Substitutions at the interface between an antibody Fv and CyaY

A glutamate, set on a strand between an arginine-bearing loop and an acidic stretch of helix, marked the site examined on the iron-sulfur cluster assembly protein CyaY from Spongiibacteraceae.

Target sequence: MNDVEFNDNIDDLFATIEDAVDELDADVDCEISGGVLTLQCPDGSALIFSRQTATRELWLAARSGGFHYVWQNDEWYCARTEQTLADMLTEISREQIGEALQLN

Starting antibody Fv: VH: QVQLVQSGAEVKKPGASVKVSCKASGYTFTDQKINWMRQAPGQGLEWMGWILPEDGETKYADKFQGRVTFTLDTSISTAYMELSRLRSDDTAVYYCARVGVGTYGFLYWGQGTLVTVSS VL: DVVMTQSPLSLPVTLGQPASISCRSSQSLLSGPSRTFLHWYLQKPGQSPQLLIYKVSNRVSGVPDRFSGSGSGTDFTLKISRVEAEDVGVYYCMQQTQEPATFGQGTKLEIK

Here is the predicted structure of the unmutated complex.
């Protein structure tokens, strides 16, 4: 994967997250600035998605911890948890937002 | 093509140690855990644990804690399983395996390494 | 640990006839609303296990559609609609919802 493909996949992901947040009943503020997408959750916590172009990784900071994802087999994948971003985010968002953020 | 190629069969005496290798190819070695399983003759499969090549973190099933050690040589994309203080009931085929992205099951398996422990 | 119990342990089948293998877990395997990390493997004689069905009912690419998986919670089934000679081997269910990952005892399918 080259940098253009990586950044395109990140841009697509951020657009998908924005659309998913718009579908939520919960009051979640979504801001994108400087390669970072931030969700301000109702409980005062945040979900922070950071693109890491040098390593071609996506990093997620959540209350439960930090996770990093690589683009693999058309998915964002975390080796440590052996889970995709889409699946993990469903669980994390239920905890921090109160409803599932589904990327599908 | 993802491949996991294991070292050859071993015959050991009780009390010895064995070290089985698993050489990975067809993917970025640091992107995936290597899981280890074993299968005693005529028996089912048993999960032993995993190693994450990214940082070397390991998890061992409680049954093997204290006797098994997982290590790596990332320069040759190889994982190792060492089992110490061998007993006759450690006779088994040992497998390395990797999950499939999105499937979560063990999609890729090594060919297996028979370890025989006998007097 | 989650105990996986298969039945039957031995399954002689006439070629062309259906086969059914049951797998029961000691605890619910639900992880989230509809995700269950329950998988099925076939180990042909002298070979490594091969993944057939993942997450209850999804076939791995290349697995024939005569194989199907179903179930929820604690009860799961693998069905073969028409057994062929190449289906001979030992079938294992495995859960991955909780560490340690645990396998059933195996069901040996053989041709009568």
């Amino acid at each position: 994967m080259n940098d253009v493909e990586f950044n395109d996949n990140i841009d697509d992901l951020f657009a998908t997250i924005e659309d998913a947040v718009d579908e939520l009943d919960a009051d979640v503020d979504c801001e994108i600035s400087g390669g970072v997408l931030t969700l301000q959750c109702p409980d005062g916590s945040a979900l922070i998605f950071s693109r890491q172009t040098a390593t071609r990784e996506l990093w997620l900071a959540a209350r439960s911890g930090g996770f990093h994802y690589v683009w693999q087999n058309d998915e964002w994948y975390c080796a440590r948890t052996e889970q995709t971003l889409a699946d993990m985010l469903t669980e994390i968002s239920r905890e921090q937002i109160g409803e599932a953020l589904q990327l599908n | 093509q993802v491949q996991l190629v294991q070292s050859g069969a071993e015959v050991k005496k009780p009390g010895a140690s064995v070290k089985v290798s698993c050489k990975a190819s067809g993917y970025t070695f640091t992107d995936q855990k290597i899981n280890w399983m074993r299968q005693a003759p005529g028996q089912g499969l048993e999960w032993m644990g995993w190693i994450l090549p990214e940082d070397g973190e390991t998890k061992y099933a409680d049954k093997f804690q204290g006797r098994v050690t997982f290590t790596l040589d990332t320069s040759i994309s190889t994982a190792y399983m060492e089992l110490s203080r061998l007993r006759s009931d450690d006779t088994a085929v040992y497998y390395c395996a990797r999950v499939g992205v999105g499937t979560y099951g063990f999609l890729y398996w090594g060919q297996g390494t028979l370890v025989t422990v006998s007097s | 640990d989650v105990v996986m119990t298969q039945s039957p342990l031995s399954l002689p089948v006439t070629l062309g006839q259906p086969a059914s293998i049951s797998c029961r877990s000691s605890q619910s395997l639900l992880s989230g609303p509809s995700r269950t990390f329950l998988h099925w493997y076939l180990q042909k004689p002298g070979q490594s296990p091969q993944l057939l069905i993942y997450k209850v009912s999804n076939r791995v690419s290349g697995v024939p559609d005569r194989f199907s998986g179903s179930g929820s919670g604690t009860d799961f089934t693998l069905k073969i609609s028409r057994v062929e000679a190449e289906d001979v081997g030992v079938y294992y269910c495995m859960q991955q919802t909780q560490e340690p990952a645990t396998f059933g005892q195996g069901t040996k399918l053989e041709i009568k």

All structures were computed, and each effect came from comparing predictions rather than from measurement. Binder residues are labelled HC (heavy chain) or LC (light chain) and numbered sequentially along each chain; unlabelled residues belong to the target.

In the starting design, that glutamate, E82, lay against HC K33, HC V99 and HC Y104 and was hydrogen-bonded to HC N35. R80 formed salt bridges with HC D55 and HC E57. Each mutant was made from and compared with the reference, the best design up to that point.

1. With HC G102L introduced, the reference was predicted to remain the better binder. The glycine, in CDR-H3, had only grazed T84, and the mutant could not be placed reliably on the target. Leucine may have been too bulky, or the loop may have needed the backbone freedom of glycine.

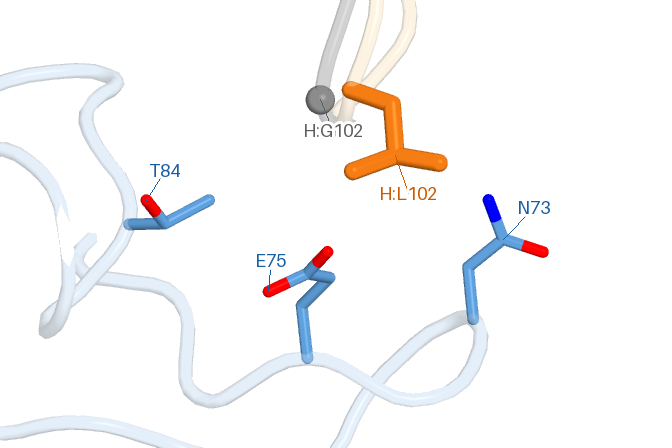
HC G102L near N73, E75 and T84, with the old side chain in gray, the new one in orange and target residues in blue. Here and below, any dashes link polar atoms that lie close in one sampled model; only those that persist from model to model count as bonds in the text.

2. In this mutant, HC D31R/N35G lowered the predicted affinity. HC D31 had lightly contacted V70, Q72, Y77 and A79, while HC N35 had hydrogen-bonded to E82. No dependable complex emerged. Glycine cannot supply that side-chain bond, and arginine reverses the charge of HC D31, but their effects could not be separated.

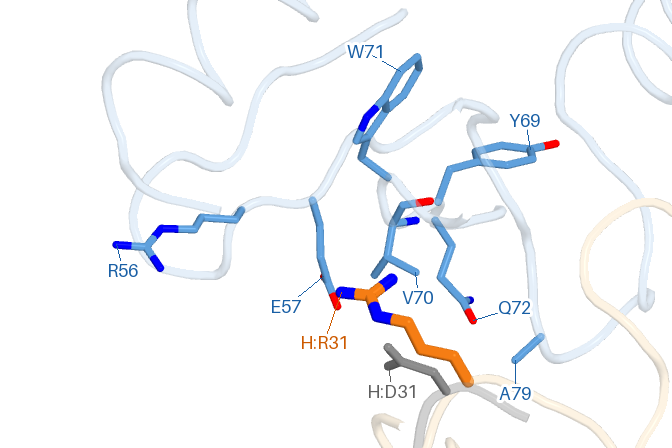
HC D31R with target residues including V70, Q72 and A79.

3. For HC D31I/G102I, predicted binding was lower. Both original residues had met the target only lightly, and the mutant's binding mode was unresolved. The result was consistent with a need for glycine at HC 102, although losing the polar HC D31 near Q72 may also have mattered.

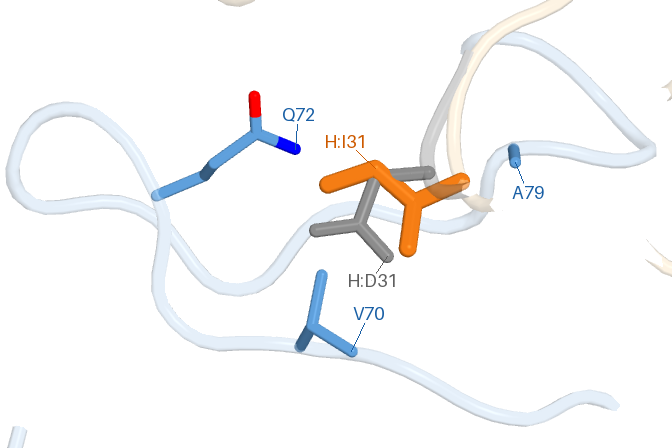
HC D31I beside V70, Q72 and A79.

4. The substitution HC E54N weakened the modelled affinity. This CDR-H2 glutamate had rested against H68 and hydrogen-bonded to it. Asparagine is neutral and shorter by a methylene group, so reduced reach was a possible cause, but the model was too uncertain to confirm it.

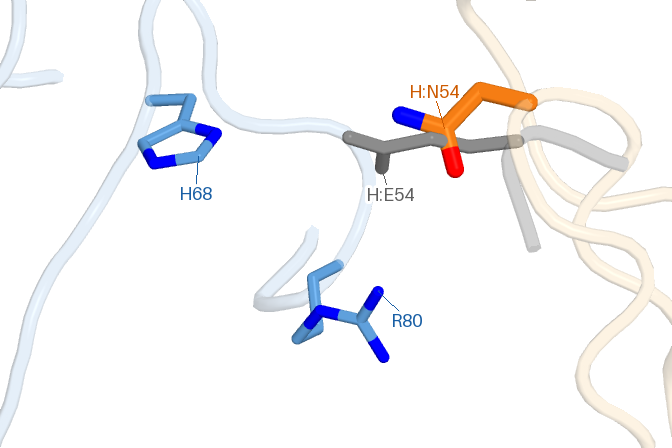
HC E54N beside H68 and R80.

5. With LC R35N introduced, the mutant was predicted roughly to match the reference, which was retained. The CDR-L1 arginine had brushed D87, and asparagine made similarly marginal contact with D87 and E91. In this background, neither side chain appeared to contribute much.

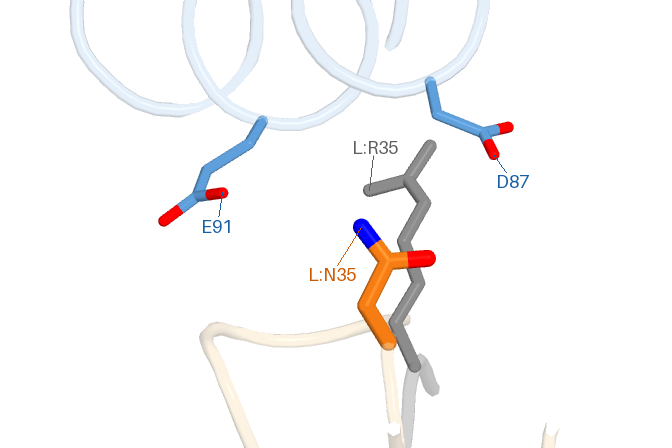
LC R35N near D87 and E91.

6. Here, HC D31I/E57D left the binder with less predicted affinity for the target. HC E57 had formed a salt bridge with R80, which the shorter aspartate might reach less easily, and isoleucine again replaced the polar residue near Q72. Without a reliable complex or either substitution alone, the cause remained open.

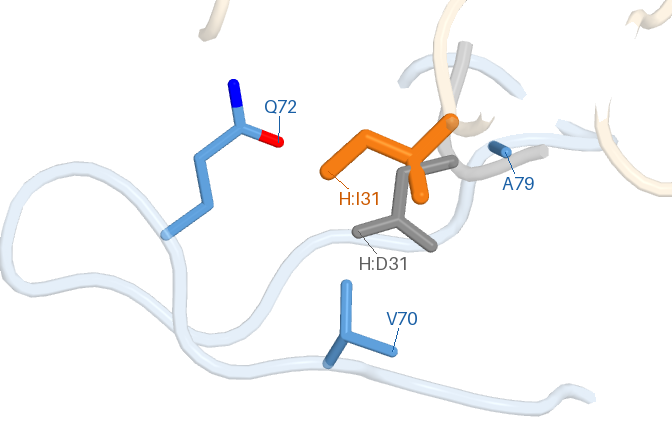
HC D31I with V70, Q72 and A79.

7. For HC Y104K, predicted binding was higher, and the mutant became the reference. The CDR-H3 tyrosine had lain against E82, Q83 and D87, hydrogen-bonding to D87 and to the side chain and backbone of T84. Lysine kept contact with Q83 and bonded instead to the backbone of T81. This exchange did not itself explain the gain, but a positive charge plausibly suited the acidic surface around E82 and D87.

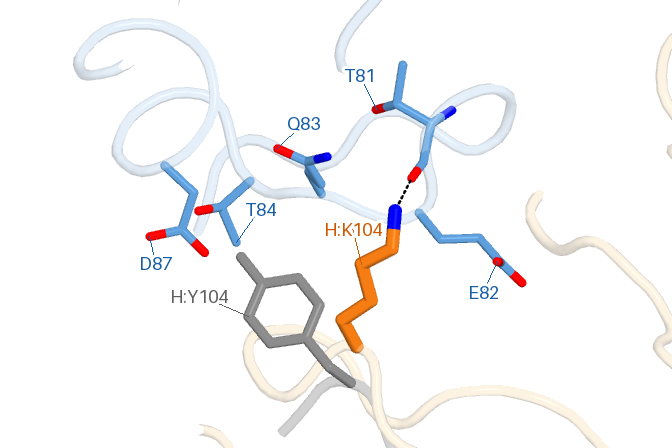
HC Y104K among T81, E82, Q83, T84 and D87.

8. The pair HC V99K/K104R greatly weakened the predicted affinity. HC V99 had rested on E82, and HC K104 had engaged T81 and Q83; the mutant had no trustworthy placement. Arginine preserved the charge at HC 104, whereas lysine put a long, charged chain in place of a compact, nonpolar one. The latter seemed the more disruptive change, though it was not isolated.

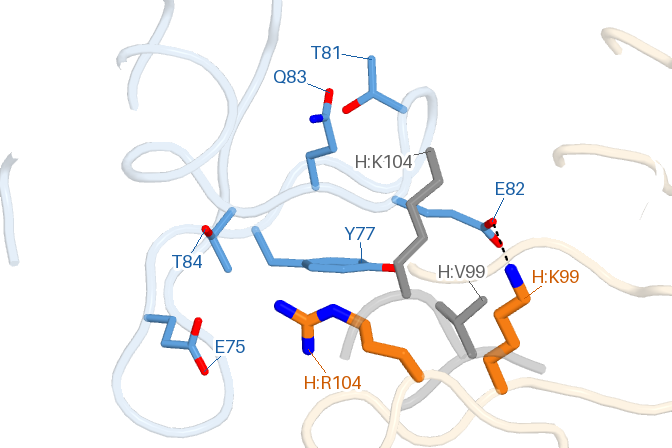
HC V99K/K104R with target residues including Y77, T81, E82 and Q83.

9. With HC V99N introduced, the reference was expected to be by far the better binder. Asparagine is close to valine in size and could in principle hydrogen-bond to E82, yet no convincing complex formed. This suggested that HC 99 needed nonpolar packing despite its charged neighbour.

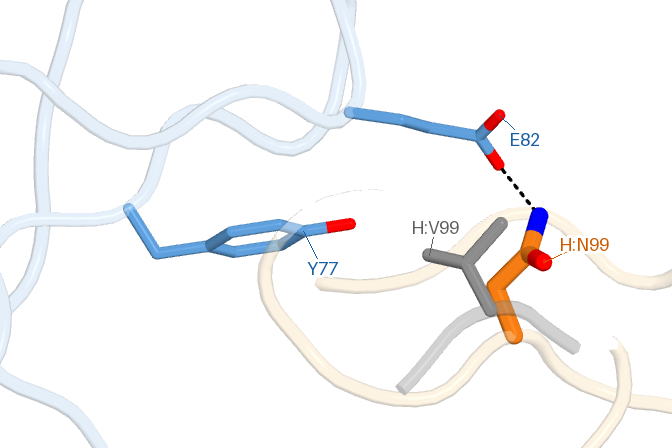
HC V99N beside Y77 and E82.

10. In this mutant, LC P33D sharply reduced predicted binding. Proline had leaned against R94 on the target helix, and the contacts of aspartate could not be established. Although a carboxylate might pair with R94, the same helix presents D87 and E91, making repulsion a plausible explanation.

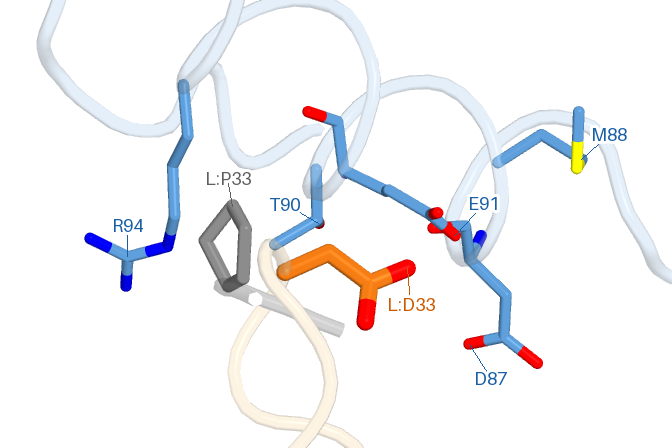
LC P33D near D87, T90, E91 and R94.

11. For HC Q32F/LC P33S, computed binding was stronger, and both substitutions were carried forward. Glutamine had contacted and hydrogen-bonded to Y77; phenylalanine gave up the bond but lay against both Y77 and Q72, and the adjacent HC D31 gained a hydrogen bond to Q72. Serine lost the proline's contact with R94 and only skimmed E91. Aromatic packing was a reasonable source of the gain, but the result belonged to the pair.

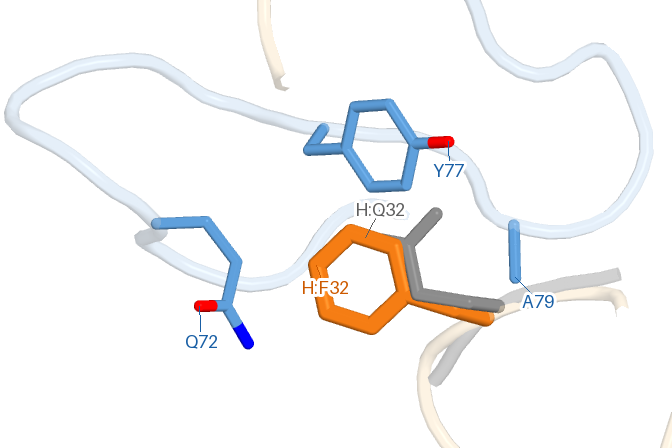
HC Q32F beside Q72, Y77 and A79.

12. The substitution LC Q96K improved the predicted affinity and entered the reference. The CDR-L3 glutamine had scarcely reached E82, whereas lysine formed a salt bridge with it. As this was the only substitution, the gain was most simply attributed to the longer, positive side chain meeting the carboxylate.

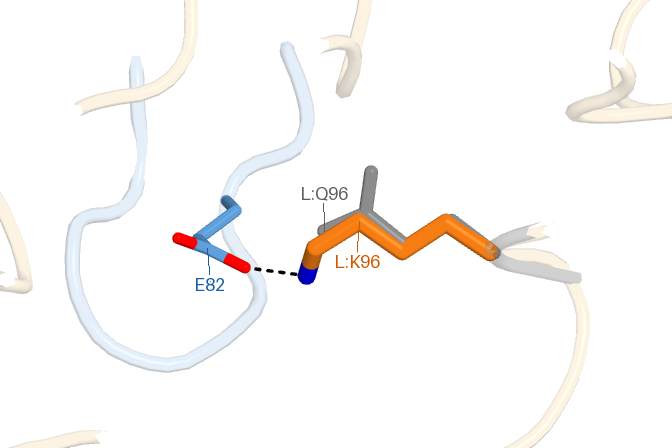
LC Q96K beside E82.

13. With HC E54Q/LC S34G introduced, the mutant was predicted to outperform the reference and replaced it. By this stage HC E54 had a salt bridge to R80 as well as its hydrogen bond to H68; glutamine, of similar length, made only glancing contact with A79 and R80. The LC substitution traded a faint contact with T90 for one with R94. These contacts did not account for the improvement, although glycine may have let CDR-L1 settle differently.

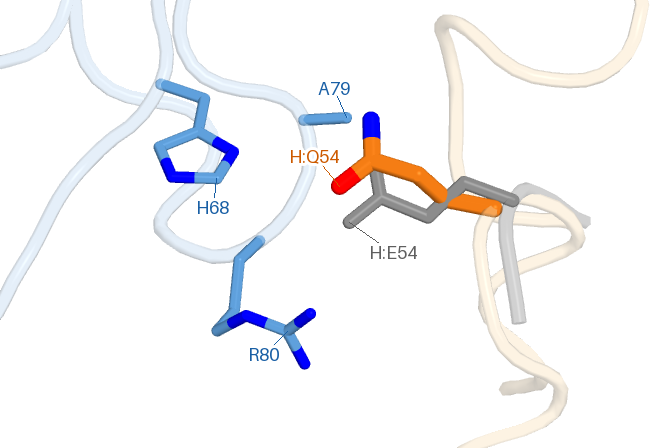
HC E54Q near H68, A79 and R80.

14. Here, HC D55Y/LC K96H made the Fv a much weaker predicted binder. Tyrosine hydrogen-bonded to H68 and lay along R80, but the aspartate's salt bridge to R80 was gone. Histidine, shorter than lysine and mostly neutral, lost the bridge to E82 and hardly met that residue. The new contacts apparently could not compensate for the combined loss of charge pairing.

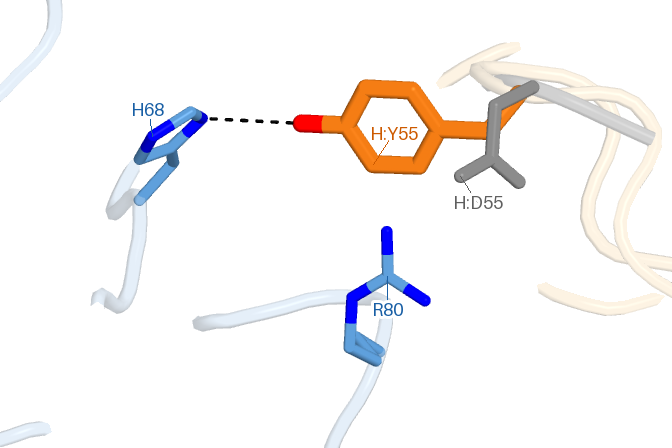
HC D55Y beside H68 and R80.

15. For HC F32M/LC S33D, modelled binding was far lower. Methionine kept the contact with Y77 but not with Q72. LC S33 had by now come to rest against D87, and aspartate, despite a hydrogen bond to Q83, placed a negative charge close to that carboxylate. The backbone hydrogen bond from LC G32 to R94 also disappeared. Repulsion would agree with the result for LC P33D, though loss of the aromatic ring may have contributed.

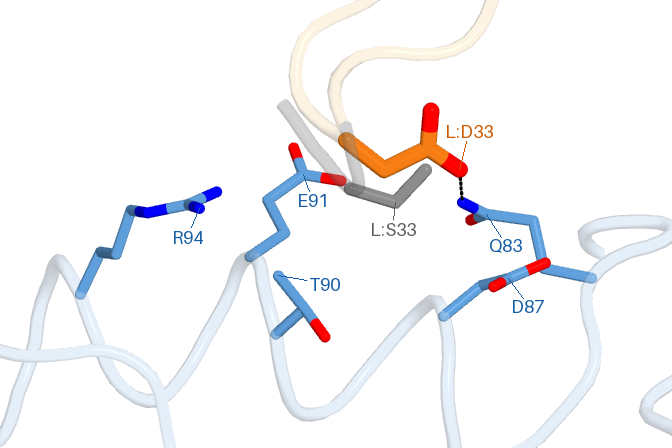
LC S33D among Q83, D87, T90, E91 and R94.

16. The pair HC V99K/LC K96H severely weakened the predicted affinity, and no credible complex was obtained. Both original residues had engaged E82, valine by packing and lysine through a salt bridge. A lysine at HC 99 apparently could not stand in for the one at LC 96, in keeping with the other polar replacements of HC V99.

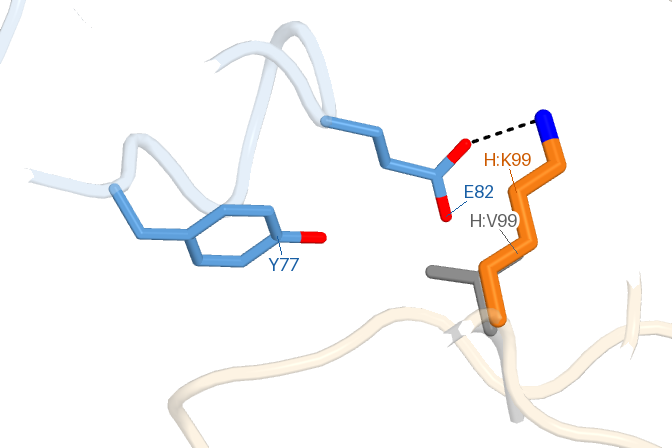
HC V99K beside Y77 and E82.

The best design overall was mutant 13, which carried HC Q32F/E54Q/Y104K and LC P33S/S34G/Q96K. It was predicted to bind far better than the starting design, and its interface was modelled with confidence.

Final sequence: VH: QVQLVQSGAEVKKPGASVKVSCKASGYTFTDFKINWMRQAPGQGLEWMGWILPQDGETKYADKFQGRVTFTLDTSISTAYMELSRLRSDDTAVYYCARVGVGTKGFLYWGQGTLVTVSS VL: DVVMTQSPLSLPVTLGQPASISCRSSQSLLSGSGRTFLHWYLQKPGQSPQLLIYKVSNRVSGVPDRFSGSGSGTDFTLKISRVEAEDVGVYYCMQKTQEPATFGQGTKLEIK

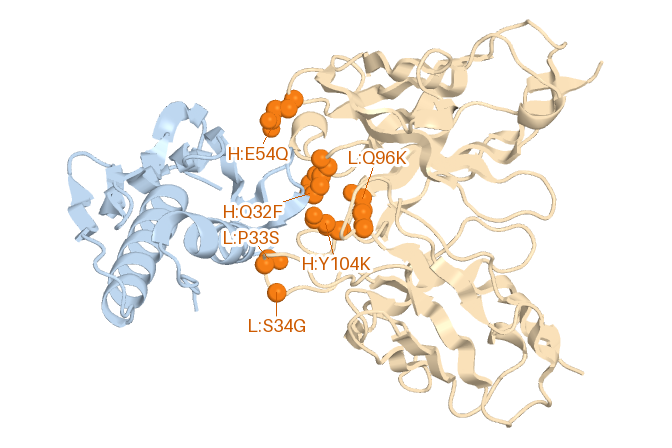
The final complex, with the target in pale blue, the binder in pale orange and the side chains that differ from the start as orange spheres.

Overall, the predictions favored precisely placed, complementary charges. Around E82, they favored lysine at LC 96 and HC 104, each supported by a single substitution, alongside the unchanged HC K33 and a compact, nonpolar valine at HC 99. At R80, they favored retaining the acidic HC D55 and HC E57, although these were varied only together with other positions; HC L52 supplied packing there. The Q72 and Y77 patch was best served by phenylalanine at HC 32, accompanied by HC V101 and the hydrogen-bonding HC D31. Along the helix, small neutral residues at LC 33 and LC 34 accompanied a backbone hydrogen bond from LC G32 to R94 and a salt bridge from the once marginal LC R35 to D87.

The predictions disfavored aspartate at LC 33, polar or charged residues at HC 99, bulky aliphatic residues at HC 102, asparagine at HC 54, and giving up the salt bridges to R80 and E82 together. Hydrogen bonds alone were a poor guide, since several higher-ranked mutants had surrendered them.